Nanobody substitutions against a Chloroflexota glutaredoxin family protein

The target is a glutaredoxin family protein from a Chloroflexota bacterium, possibly one domain of it.

Target sequence: MALQPHPGTLLLYRRTDCTLCDEARILVQAALEQRVLRGESAVSVREVDVASDAELERRFGASVPVLSIDGMELGLAVSGRQIQAFLDRALGRAV

Starting nanobody, numbered sequentially like the target: DVQLQASGGGSVQAGGSLRLSCVASQNIDDDYFVGWYRQVPGSQRERVALIFDRRTHYAGSVEGRFTISRDNAKNSIYLQMNNLKPEDSAVYYCRAKDDLAYWGQGTQVTVSS

All structures and effects described here come from computation, and none has been measured.

The predicted affinity of the H57Y variant comes out behind that of the starting design, which stays the incumbent. Neither has a reliable pose on the target, so the cost of this larger CDR2 ring cannot be traced to a contact.

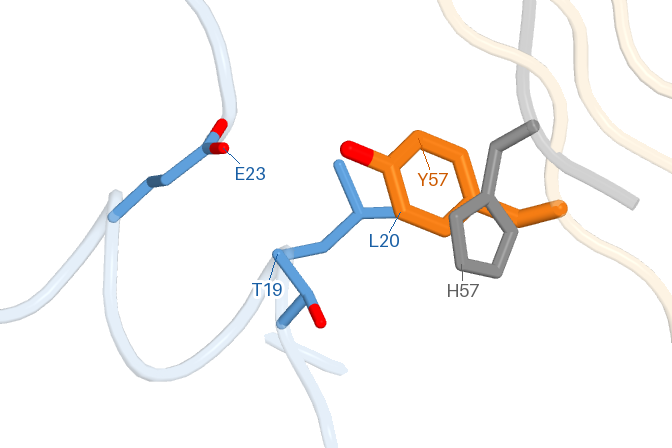
H57Y near target T19, L20 and E23, with the old side chain in gray, the new one in orange and target residues in blue. In every panel, a dashed line is a polar contact in that particular model; some don't hold up in repeat predictions, and the text doesn't count them.

Bearing F33E in CDR1, the binder is predicted to bind less strongly. A negative charge replaces a hydrophobic ring, but the placement remains too uncertain to say why that hurts.

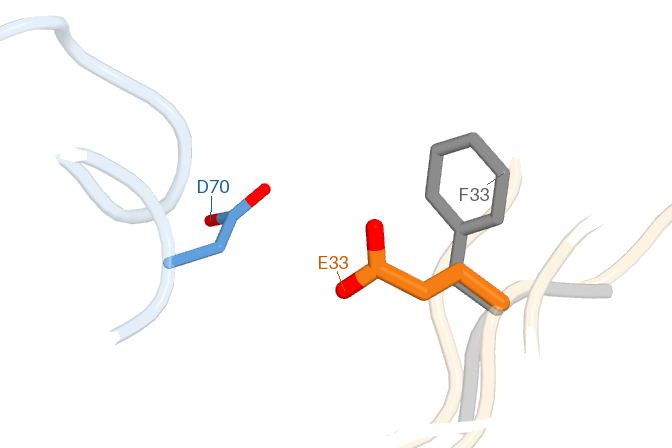
F33E and target D70, with the old binder laid onto the new pose.

With F33G, the modelled interaction is about unchanged, and F33 stays. The binder can now be placed, although glycine, having no side chain, only grazes target L76 and V78.

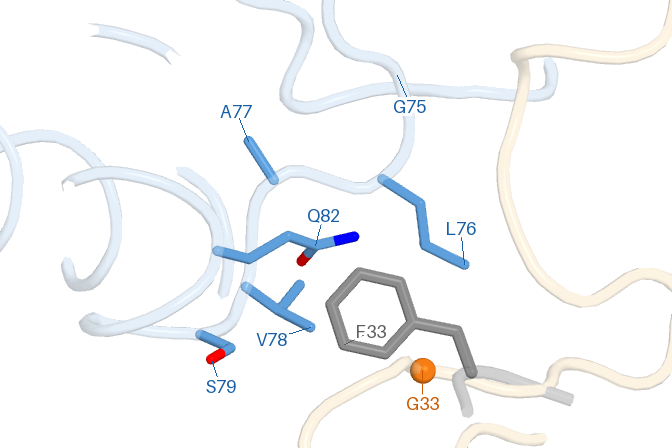
F33G beside target G75, L76, A77, V78, S79 and Q82.

The combination of D31P, F52I and R55I brings a predicted loss in complex formation. It removes two charges and an aromatic ring from CDR1 and CDR2. No dependable pose emerges, and the loss cannot be assigned to any one substitution.

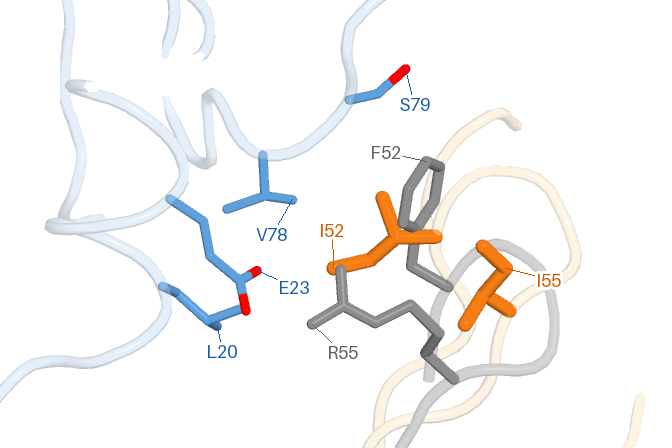
F52I and R55I near target L20, E23, V78 and S79.

The R95L variant comes out far ahead in predicted affinity and becomes the incumbent. The binder now has a defined pose, yet L95, at the base of CDR3, only brushes target L76. So light a contact does not explain the gain. Removing a long, charged side chain may be what lets the binder settle against this hydrophobic part of the target.

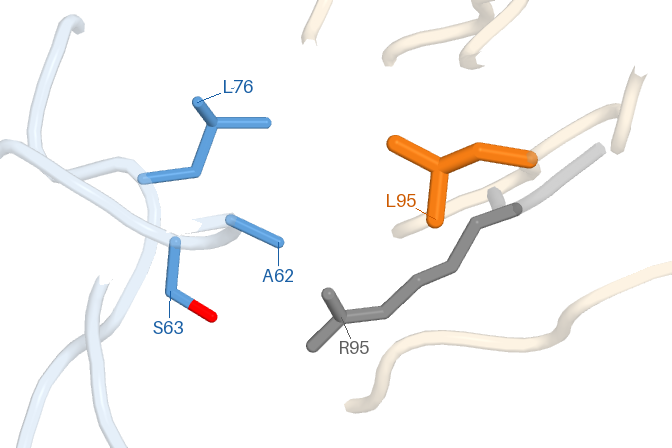
R95L near target A62, S63 and L76.

Carrying Y32W, F33P and D99N, the binder is expected to bind more strongly, and all three are kept. Y32 makes no steady contact, and W32 only skims target Q82. Where F33 lies against target V78, S79 and Q82, P33 rests on L76 and V78. N99 hydrogen bonds to target R89, whereas D99 has no lasting partner.

Elsewhere, binder D31 gains packing and a salt bridge with target R81, plus a backbone hydrogen bond to S79. Binder Q44 and R47 lose their packing on target E57 and L20, and binder D53 loses its hydrogen bond to S79. The new polar contacts may outweigh these losses, but no single substitution can be credited.

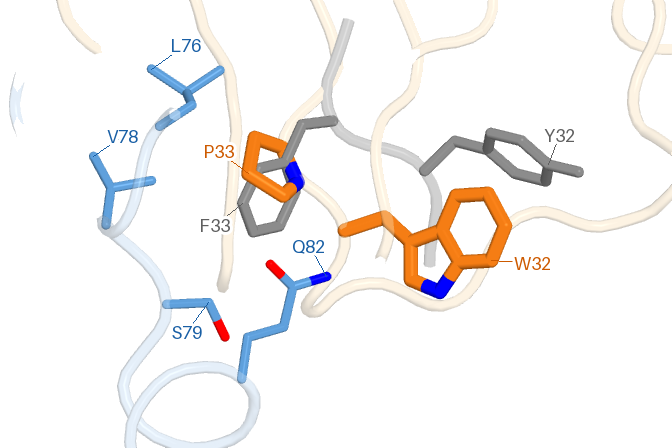
F33P and Y32W beside target L76, V78, S79 and Q82.

P33I reinforces the modelled interaction and joins the incumbent. Isoleucine keeps proline's contacts with target L76 and V78 and also reaches S79 and Q82. Binder D53 again meets S79, with packing and a hydrogen bond. The backbone bond from binder D31 moves from S79 to Q82, and binder K97 stops packing against target G75. A branched hydrophobic side chain plausibly suits this patch better than proline's constrained ring.

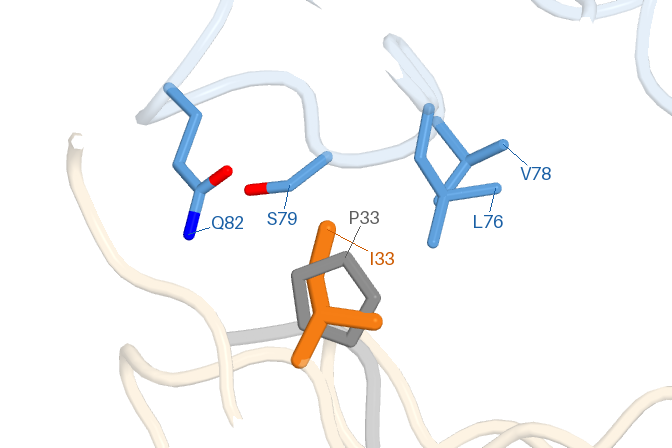
P33I beside target L76, V78, S79 and Q82.

Together, D31E, R55K and K97V cause a large predicted loss in binding. E31 keeps the salt bridge to target R81, though its backbone bond goes to R81 instead of Q82. K55 fails to hold the salt bridge that R55 makes with target E23. K97 hydrogen bonds to the backbone of target G75, bonds to Q82 through both side chain and backbone, and lies along L76, whereas V97 only grazes L76 and Q82. The bond from binder N99 to target R89 also goes. A new bond from binder Y37 to the backbone of target A62 evidently does not compensate.

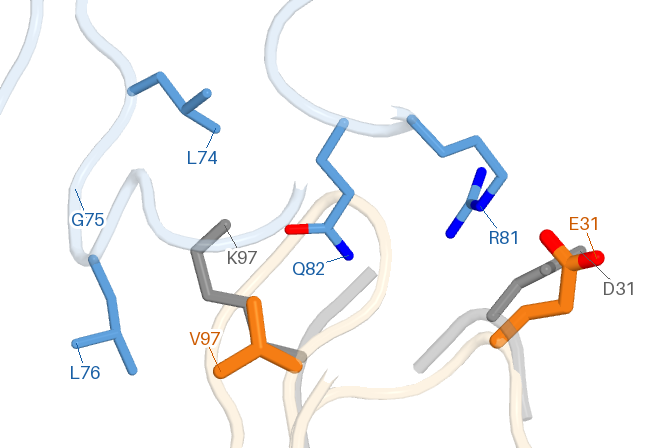
K97V and D31E near target L74, G75, L76, R81 and Q82.

The computed affinity of the variant with L50Y, R55T and H57L falls far behind the incumbent's. Y50 has little of leucine's contact with target L76, the short, neutral T55 gives up the salt bridge to target E23, and binder I33 comes away from target V78. Binder L57 still sits against target L20, as histidine does. The lost packing and charge pair are likely causes, though their shares are unknown.

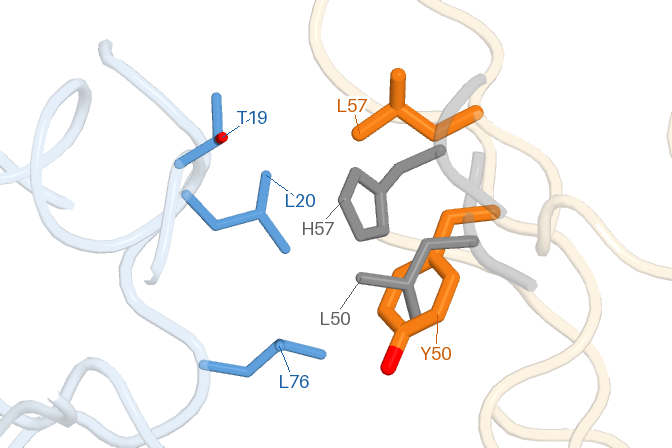
L50Y and H57L near target T19, L20 and L76.

With L95F, the binder is predicted to bind less strongly. The ring packs against target L76 more fully than leucine does, and binder Q44 gains a hydrogen bond to the backbone of target R58. However, binder K97 loses its own packing on L76. The larger side chain may be crowding out a more useful neighbor.

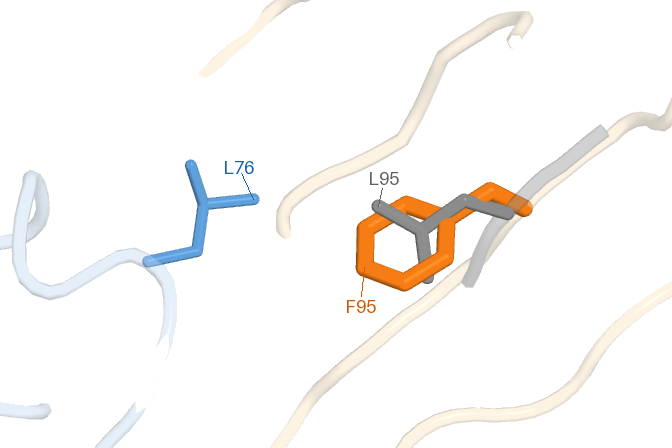
L95F beside target L76.

K97L severely undermines the modelled interaction. Leucine makes only glancing contact with target L76 and Q82, the hydrogen bonds to G75 and Q82 vanish, and binder N99 again loses target R89. As a lone substitution, it isolates the value of K97. Lysine probably fits because its aliphatic stem can lie on L76 while its amine donates hydrogen bonds, something leucine's side chain cannot do.

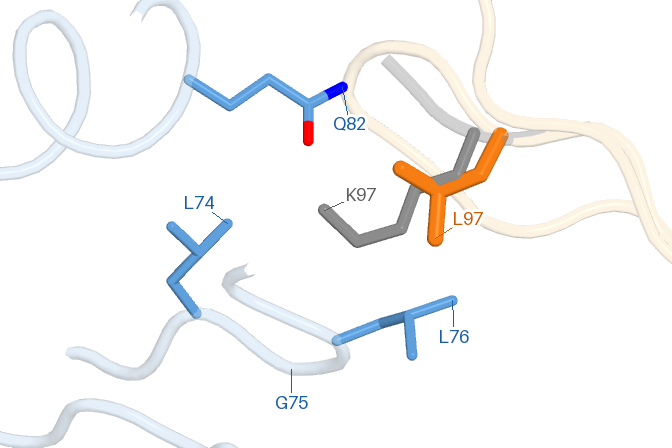
K97L near target L74, G75, L76 and Q82.

F52Y makes no clear difference to predicted complex formation, so F52 stays. Both rings lie against target L20 and V78, and tyrosine adds packing and a hydrogen bond with E23. That bond may only repay the cost of drawing the hydroxyl and carboxylate away from water.

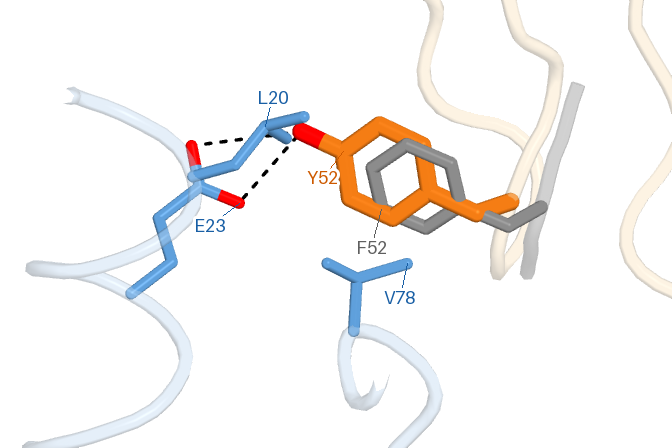
F52Y beside target L20, E23 and V78.

The D31N variant comes out about even in predicted affinity and is not adopted. Asparagine retains the packing on target R81 and the backbone bond to Q82, while a hydrogen bond to R81 replaces the salt bridge. The negative charge therefore appears dispensable when a similarly shaped polar group takes its place.

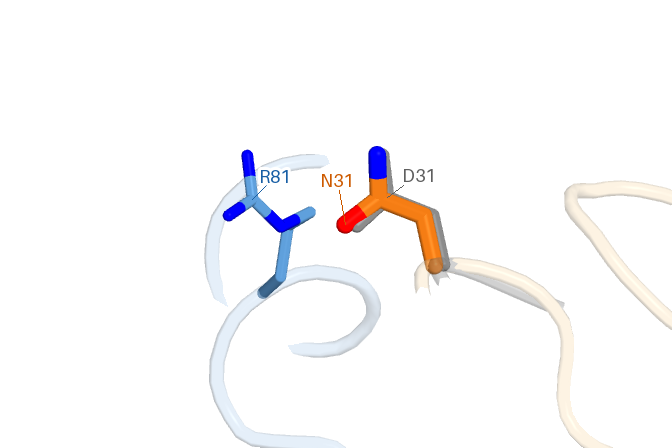
D31N beside target R81.

Bearing I33Q, D53N and H57Q, the binder is expected to bind far less strongly. It no longer has a reliable pose. In the incumbent, I33 covers the target patch around L76 and V78, D53 hydrogen bonds to target S79 and the backbone of G80, and H57 rests on target L20. A polar amide may be a poor match for that hydrophobic patch, but the three effects cannot be separated.

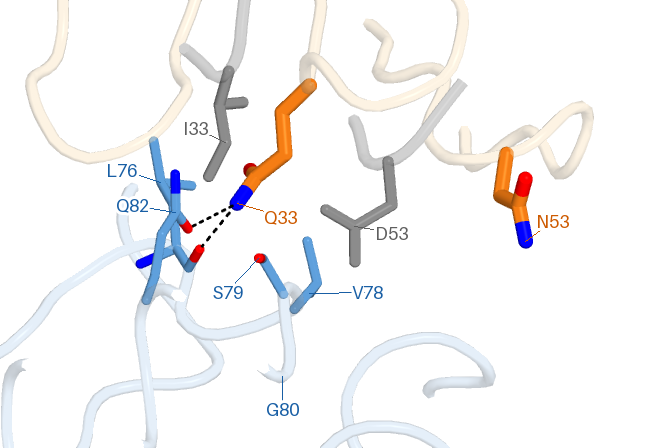
I33Q and D53N near target L76, V78, S79, G80 and Q82.

I33V leaves the modelled interaction essentially undisturbed, and I33 is retained. Valine, one carbon smaller, keeps only the contact with target V78, giving up L76, S79 and Q82. This suggests that branched hydrophobic character matters more here than the extra reach.

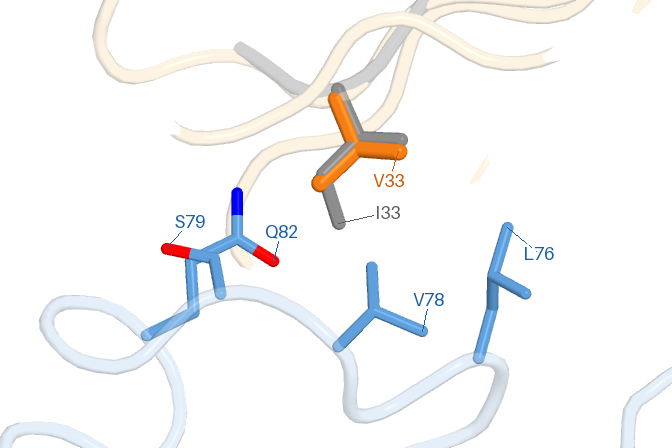
I33V beside target L76, V78, S79 and Q82.

The combination of D53V, K97H and D98H gives a large predicted loss in binding. V53 still touches target S79 but cannot make aspartate's hydrogen bonds to S79 and G80. H97 keeps the bond to the backbone of target G75 and the packing on L76, but loses both bonds to Q82. H98, like D98, scarcely reaches Q82. Binder D31 also loses its packing on target R81, and I33 on S79 and Q82, while binder Y37 gains packing and a hydrogen bond at target A62. The weakened grip on S79 through Q82 is the likely cause.

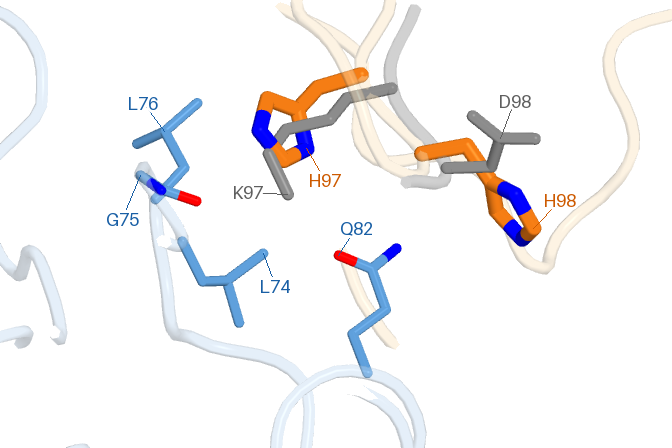
K97H and D98H near target L74, G75, L76 and Q82.

The best design overall carries Y32W, F33I, R95L and D99N. It has a confidently modelled interface and is predicted to bind far more strongly than the starting nanobody.

Final sequence: DVQLQASGGGSVQAGGSLRLSCVASQNIDDDWIVGWYRQVPGSQRERVALIFDRRTHYAGSVEGRFTISRDNAKNSIYLQMNNLKPEDSAVYYCLAKDNLAYWGQGTQVTVSS

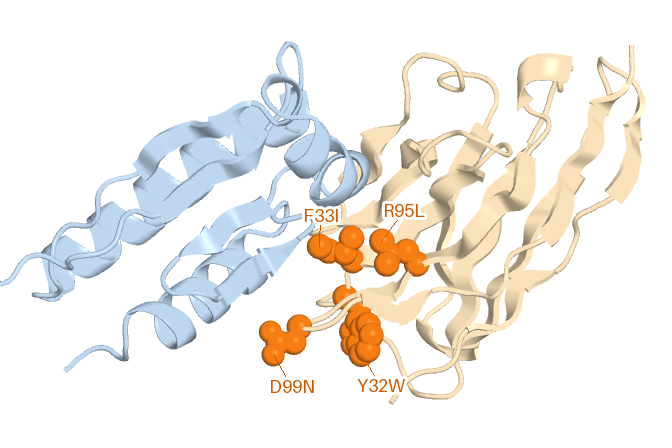
The whole final complex, with the target in pale blue, the binder in pale orange and side chains that differ from the start as orange spheres.

The predictions favor a binder that covers target L20, L76 and V78 with hydrophobic side chains and makes polar contacts around them. Binder position 33 does well with isoleucine or valine, L50 rests on L76, and position 52 accepts phenylalanine or tyrosine against L20 and V78. Position 95 favors leucine over both the charged arginine and the bulkier phenylalanine.

Among the polar contacts, the best supported is binder K97, which ties together target G75, L76 and Q82. Position 31 takes aspartate or asparagine opposite target R81. Binder D53 bonding to target S79 and G80, R55 pairing with E23, and N99 bonding to R89 also look worth keeping, although these positions are only changed in combinations. Binder H57 and framework R47 add packing on target L20, while R47 and Q44 bond to the target backbone at V64 and E57, respectively.

The predictions argue most clearly against arginine at binder position 95 and a purely hydrophobic residue at 97. They also disfavor the variants with polar side chains at 33 and those that give up the bonds from D53 or R55. An added contact is not enough to improve predicted binding, especially if it displaces an existing one.